The target is phosphoglycerate mutase from Candidatus Daviesbacteria, possibly a single domain of it.

Target sequence: MTGEKVREMSNLVIVRHGEYGRDMRLNAKGRDQMYNMAEILQGVLARKNTAHILSSTAPRALDSAKILSEILNVPIEEHELLWSESGHPEDLDGAYGPIKSLQEKADLGIVVTHLEYAESLPPFLLEKEFNKFASSREVRKGEGVLLDYRREILIYLK

Starting minibinder sequence: MIEFYDDDYNYLLLDEDEGILYLRYKNGSEAEIDVADMTLEESIEELDILGVDPSDTIIEALSR

The predicted pose of the binder on its target:
């Protein structure tokens, strides 16, 4: 019997930022990648009451998140802990903090991050939340992974 | 492979040997759903999460 708050979140989508150029900002291909992801997420959002975006503070991640935010009409929160290269080795427990807070307040969470977390957070969350094992799979720029909290599975969005 | 055409968005491909359902969007993107150990109802629920209502043809294919 649990006396704790019920998790509001039904789905979490973890997105790897789009391709970017020498100026560390999304290039034309990266913007197109995020437009395509936004179209997928419009379908997901149509079934949801509320949504929020958490973004790494890296310029390429913020550019990606802003495209999603504008198309989906969903607010962004910036979190340096979602930048896997922010001067430290990967800190999955640190990245989990903002995600855990979001689980209590949004039906759909969208996390815009980098290669290391896009590939490692989905299996980490599945194990952490449900004691289920999943192998890490490749997530290319502009791709993502949907965690369905009810079915406890991962859906890869390529 | 079993495929059908969704008028508004997409089409579905079922790889019966691998138990993977591919949802291919008109924009070229793709979602992969591992349905090998899912019931029909579970598969339909996952498609609904992605905003897809499957036709009778795909429902029958998922029923095996």
């Amino acid at each position: 019997m649990t006396g704790e708050k019920v998790r509001e979140m039904s789905n979490l989508v973890i997105v790897r930022h789009g391709e970017y150029g020498r100026d560390m900002r999304l290039n034309a291909k990266g913007r197109d990648q995020m437009y395509n992801m936004a179209e997928i997420l419009q379908g997901v959002l149509a079934r949801k009451n509320t949504a929020h975006i958490l973004s790494s503070t890296a310029p390429r991640a913020l550019d990606s998140a802003k495209i999603l935010s504008e198309i989906l009409n969903v607010p962004i929160e910036e979190h340096e802990l979602l930048w896997s290269e922010s001067g430290h080795p990967e800190d999955l427990d640190g990245a989990y903090g903002p995600i855990k807070s979001l689980q209590e307040k949004a039906d759909l969470g969208i996390v815009v991050t980098h290669l290391e977390y896009a590939e490692s957070l989905p299996p980490f969350l599945l194990e952490k939340e449900f004691n289920k094992f999943a192998s890490s799979r490749e997530v290319r720029k502009g791709e993502g992974v949907l965690l369905d909290y009810r079915r406890e599975i991962l859906i890869y969005l390529k | 492979m079993i495929e059908f055409y969704d008028d508004d968005y997409n089409y579905l491909l079922l790889d019966e040997d691998e138990g993977i359902l591919y949802l291919r969007y008109k924009n070229g993107s793709e979602a992969e759903i591992d349905v090998a150990d899912m019931t029909l109802e579970e598969s339909i629920e996952e498609l609904d999460i992605l905003g897809v209502d499957p036709s009778d043809t795909i429902i029958e294919a998922l029923s095996r």

All structures and binding outcomes here are computed, and none has been measured.

Two mutations are made to the starting binder, E42S and I49R, and the predicted outcome is a large decline in binding. In the original, both residues lie on helix 1, where E42 forms a salt bridge with target R151 and I49 rests against target L146 and D148. The variant cannot be placed reliably on the target. Losing the bridge or putting a charge beside a leucine could each be responsible. The starting binder remains the working design.

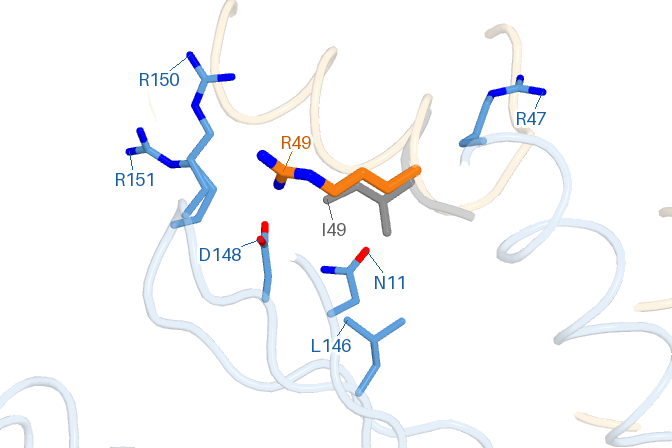
I49R laid onto the earlier pose near target L146, D148 and R151, with the old side chain gray, the new one orange and target residues blue. Only one of the repeated predictions is pictured each time, with dashes for its possible hydrogen bonds; the description keeps to bonds found in a majority of the models.

As a result of Y25W and E46I, predicted affinity roughly holds. On binder strand 3, tryptophan meets target I40 as tyrosine did. On helix 1, isoleucine removes an acid from beside target D148 and still touches target R151 and I153, but both this position and binder I33 lose contact with target I155. Relieved repulsion may be offset by poorer packing. Neither mutation is kept.

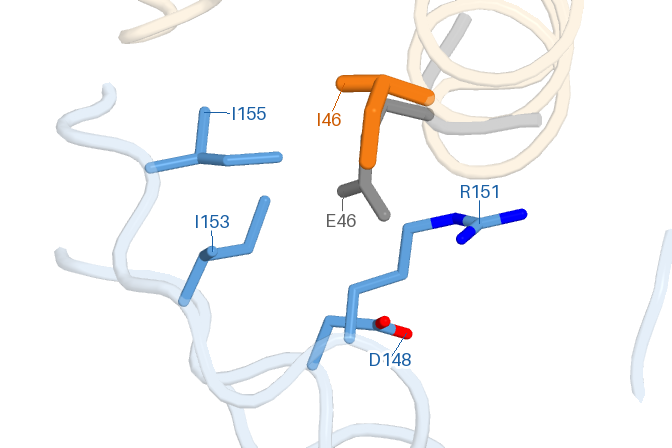
E46I with target D148, R151, I153 and I155.

The E32Y/E42I/E46L variant is predicted to bind much less strongly. Binder E32, on strand 4, had formed salt bridges with target R137 and K158 and paired its backbone with target Y156. All three acids become neutral, including E42 opposite target R151, and no dependable complex emerges. Lost charge pairing is a plausible cause, and the working design stands.

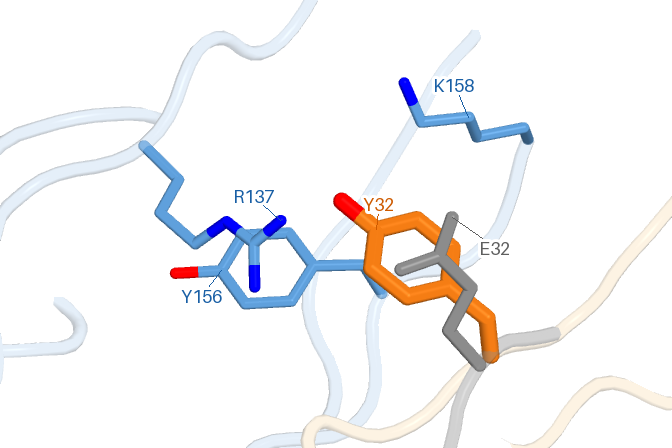
E32Y with target R137, Y156 and K158.

The binder next receives E30A, E42D and E46R, and the computed outcome is a steep decline, with the binding geometry left uncertain. Binder E30 pairs with target K158 through its backbone, which alanine could in principle also do. The shorter D42 may fall short of target R151, while R46 could be repelled by that arginine despite the nearby target D148. The effects cannot be separated, and all three mutations are discarded.

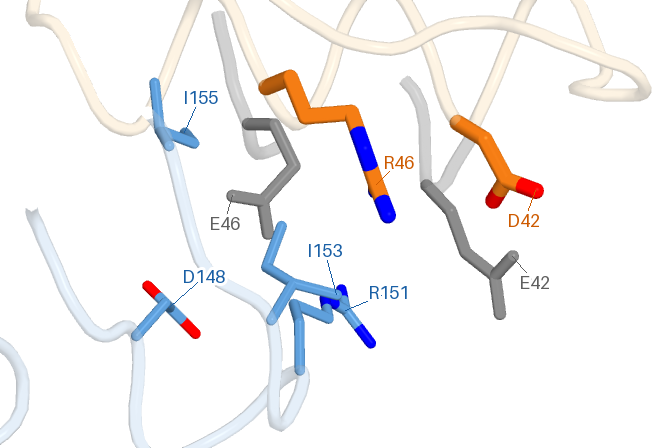
E46R and E42D with target D148, R151, I153 and I155.

With N27I and V52T, predicted affinity decreases. Binder N27, in a loop, hydrogen-bonds to target E39 and the backbone of target N36. Isoleucine touches both residues but has no polar group to make those bonds, which probably contributes to the decline. Binder position 52 only grazes target R47 before and after, and binder I49 loses contact with target L146. The pair is not retained.

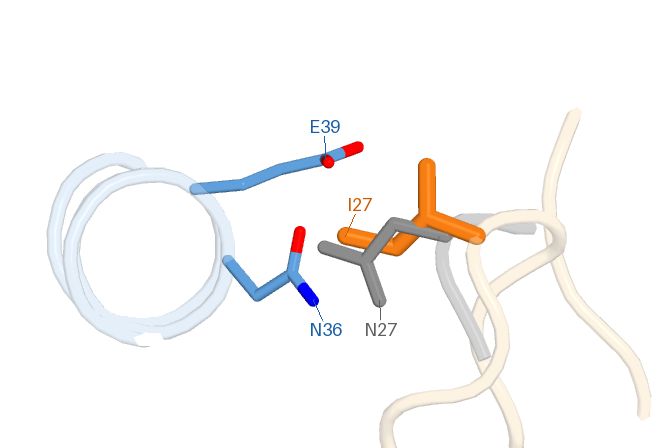
N27I with target N36 and E39.

The S29A/E42T variant is expected to bind far more weakly, and its position on the target is unresolved. Binder S29, on strand 4, had lain against target I40, a contact that alanine would seem able to keep. Threonine at 42 cannot form the salt bridge with target R151. Every design so far that replaces E42 has fallen sharply, though none changes it alone. The working design is unchanged.

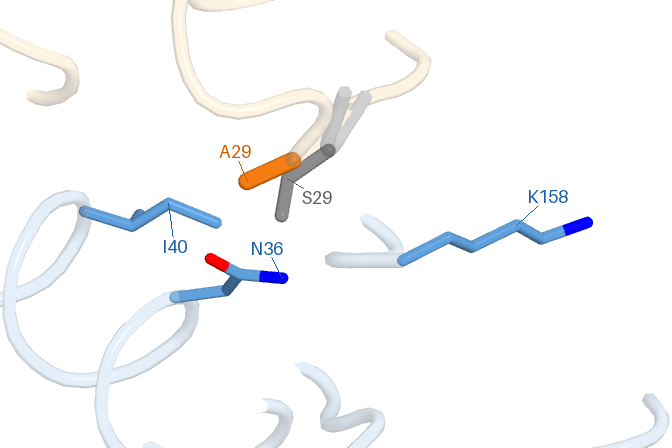
S29A with target N36, I40 and K158.

Y25R, E32Y and P54V are introduced together, and the predicted result is a large decline, without a credible bound arrangement. Arginine puts a charge where binder Y25 covered the nonpolar target I40, and tyrosine at 32 gives up the acid that paired with target R137 and K158. Binder P54, in a loop, had no consistent target contact, although replacing it could affect the fold. None is carried forward.

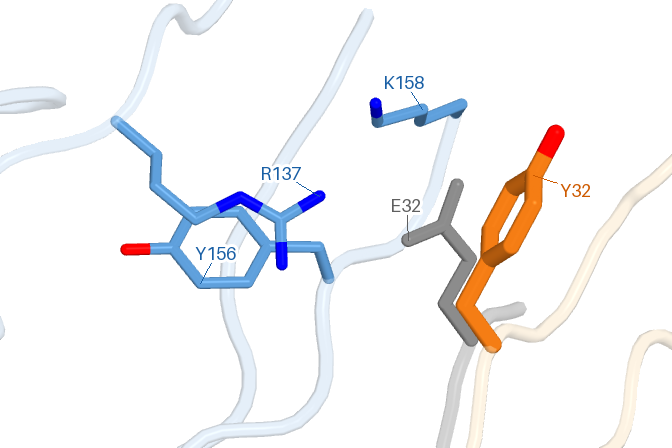
E32Y laid onto the earlier pose, with target R137, Y156 and K158.

Following Y25I, E30W and L50M, computed affinity decreases sharply, and no trustworthy complex forms. Isoleucine removes the binder's ring from target I40, and tryptophan adds bulk where binder strand 4 pairs with target K158. Binder L50, on helix 1, had lightly touched target G43, V44, L146, I155 and L157, a largely nonpolar patch that methionine might fit differently. The cause is unclear, and the mutations are dropped.

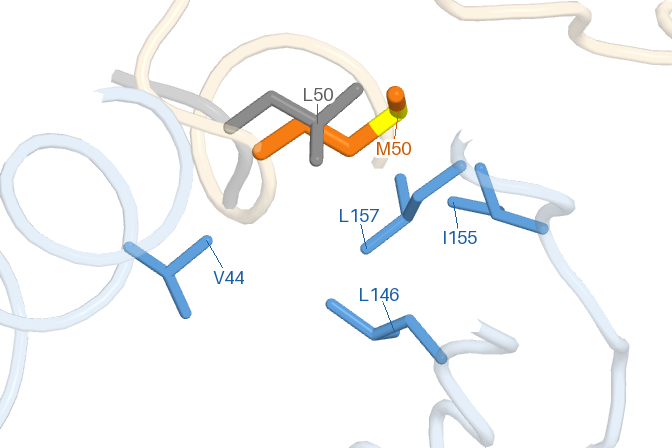
L50M laid onto the earlier pose, with target V44, L146, I155 and L157.

The M38L/E46T variant is predicted to bind more strongly. In the binder loop before helix 1, M38 only brushed target I153, whereas leucine sits against both I153 and R151. Threonine at 46 makes lighter contact than glutamate but removes the negative charge near target D148, and binder E45 now reaches target R151. Better loop packing and reduced repulsion may both help. This becomes the working design.

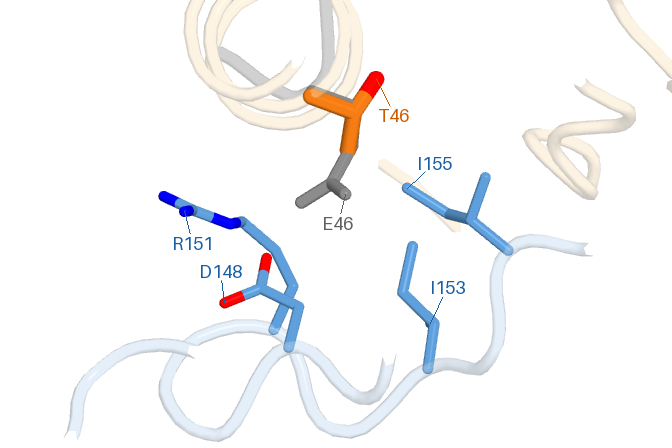
E46T with target D148, R151, I153 and I155.

A single mutation, I49M, is made to the binder, and the predicted outcome is an improvement. Isoleucine touched target L146 and D148, while methionine keeps L146 and extends to target V44 and N11. Its longer, flexible side chain appears to fit this partly nonpolar surface better. Binder T46 also gains a hydrogen bond to target R151, as binder E45 loses its packing there. I49M joins the working design.

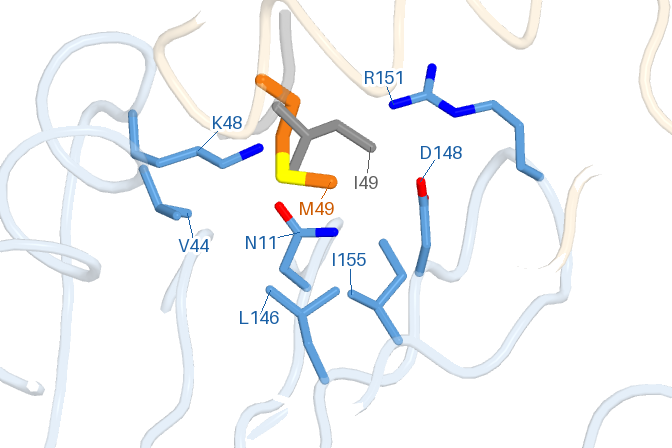
I49M with target N11, V44, L146 and D148 among the surrounding residues.

As a result of N27Q and L50I, predicted affinity falls steeply, and the binder has no well-defined placement. Glutamine keeps the amide of N27 but lengthens its reach, which may spoil the hydrogen bonds to target N36 and E39. Isoleucine branches closer to the backbone than L50, which by now rests firmly against target I155. Both mutations are chemically conservative, suggesting that shape matters at one or both sites. Neither is adopted.

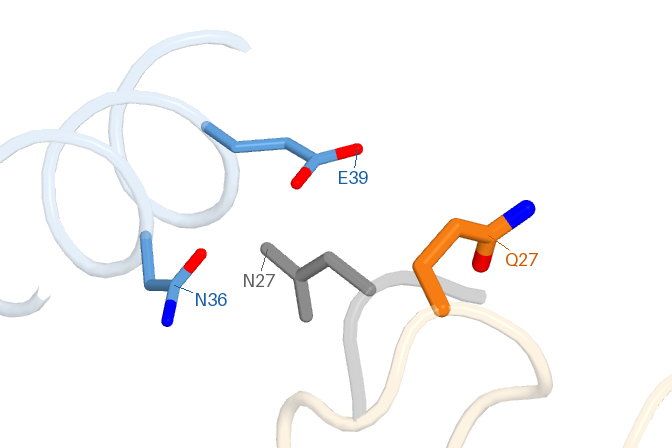
N27Q with target N36 and E39.

The L14Y/I33A variant is expected to bind more strongly. Binder position 14, on strand 2, has no lasting target contact with either residue, and the smaller A33 on strand 4 still meets target I155. The hydrogen bonds from binder N27 to the target N36 backbone and from binder T46 to target R151 disappear, as does the packing of binder E32 against target K158. These contacts do not explain the gain. Both mutations enter the working design.

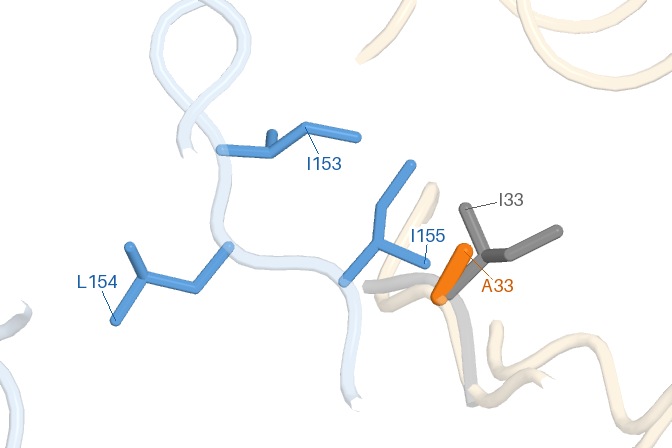
I33A with target I153, L154 and I155.

E32D and T46W are then made to the binder, and the modelled outcome is a large decline. Aspartate preserves the salt bridges to target R137 and K158 and the backbone pairing with Y156. Tryptophan presses on target I153 and I155, which threonine only skimmed. The backbone of binder D48 gains a hydrogen bond to target R47, but binder L50 loses target I155 and binder N27 no longer lies against target N36. The bulky ring may displace its neighbours, though the shorter acid could also contribute. Both mutations are set aside.

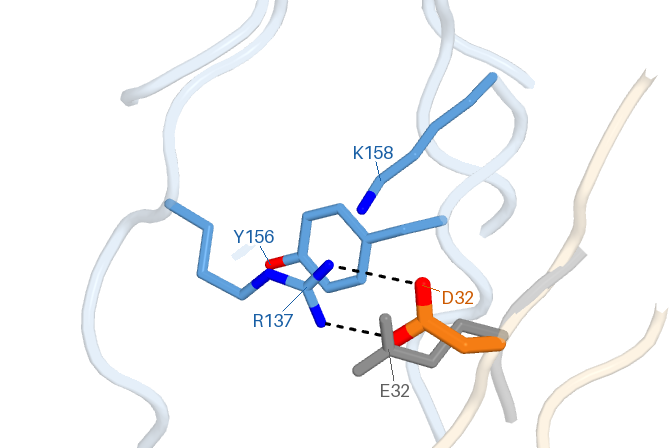
E32D with target R137, Y156 and K158.

With L50N alone, predicted affinity decreases greatly, and no reliable complex is obtained. Binder L50 had rested on target I155. Asparagine brings a polar amide to that nonpolar surface and is less favourable in a helix, so it probably weakens the packing, the helix or both. The working design keeps leucine.

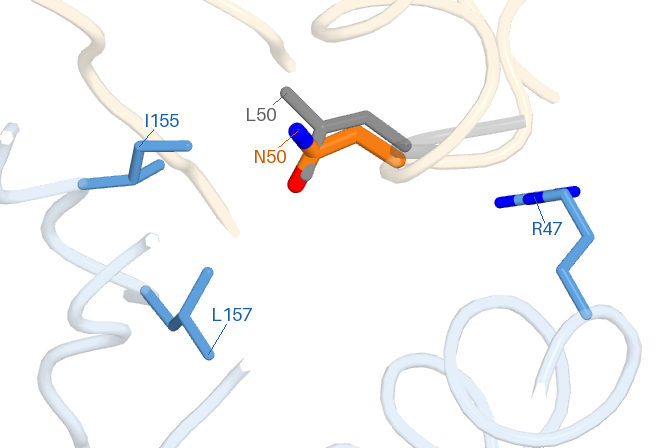
L50N with target R47, I155 and L157.

The A33I/L38M variant, which restores two starting residues, is predicted to bind much less strongly. Binder I33 still touches target I155, while M38 keeps target I153 but loses R151. Hydrogen bonds return from binder N27, T46 and D48 to target N36, R151 and R47, respectively. However, packing is lost between binder E42 and target R151, binder M49 and target V44, and binder L50 and target I155. The fit of helix 1 seems to matter more than those bonds. A33 and L38 stay.

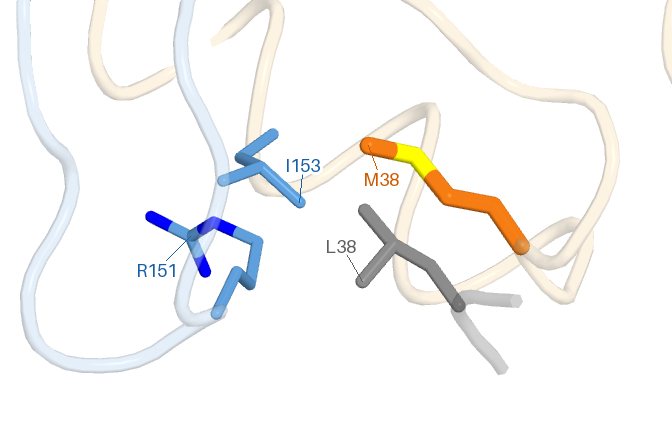
L38M with target R151 and I153.

The binder receives F4M, Y9G and Y25F, and the predicted outcome is an improvement. Binder positions 4 and 9, on strands 1 and 2, make no regular target contact before or after. F25 covers target I40 as tyrosine did, without the hydroxyl, and binder N27 regains its hydrogen bond to the target N36 backbone. A less polar ring may suit I40, but effects on the binder's own fold are also possible. All three mutations are kept.

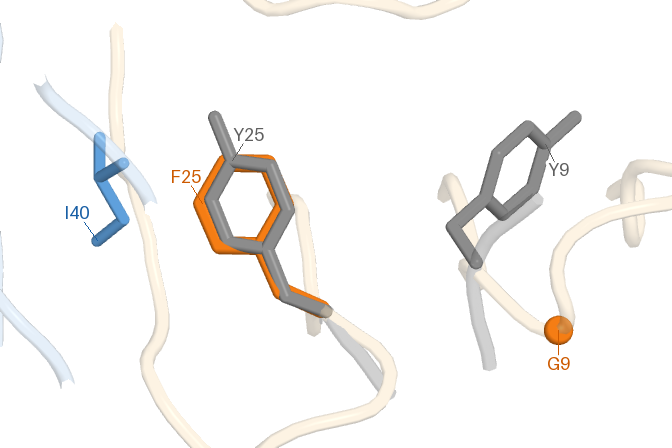
Y25F and Y9G, shown with target I40.

This last working design is the best overall. It carries F4M, Y9G, L14Y, Y25F, I33A, M38L, E46T and I49M, has a confidently modelled interface and is predicted to bind far better than the starting binder.

Final sequence: MIEMYDDDGNYLLYDEDEGILYLRFKNGSEAEADVADLTLEESIETLDMLGVDPSDTIIEALSR

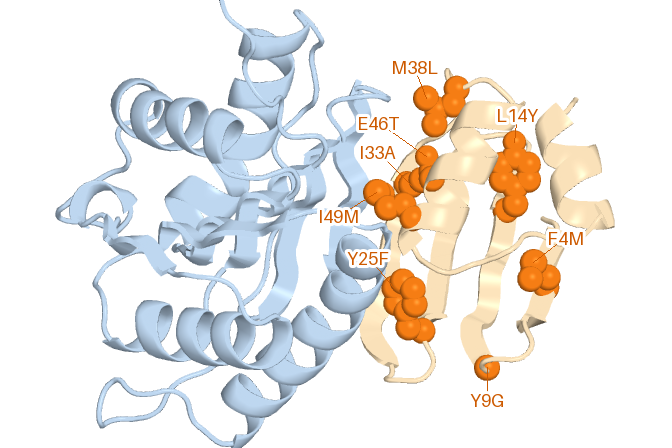
The whole final complex, with the target pale blue, the binder pale orange and side chains that differ from the start as orange spheres.

For this target, the predictions favor a binder strand that pairs with the backbone of Y156 and K158 through binder positions 32 and 30, with glutamate at 32 facing target R137 and K158. They also favor close nonpolar contacts: an aromatic ring at binder position 25 on target I40, leucine at 38 on I153 and R151, methionine at 49 on V44 and L146, and leucine at 50 beside a small residue at 33 on I155. Binder N27 supplies hydrogen bonds to target N36 and E39. Acids suit the target's arginines, with binder E42 and E45 at R151 and binder D48 at R47, whereas a small neutral residue is favored at binder position 46, near target D148.

The clearest thing to avoid is a polar residue such as asparagine at binder position 50. Replacing binder N27, E32 or E42, or placing tryptophan or arginine at 46, also accompanies weaker predicted binding, although each was tested only alongside other mutations.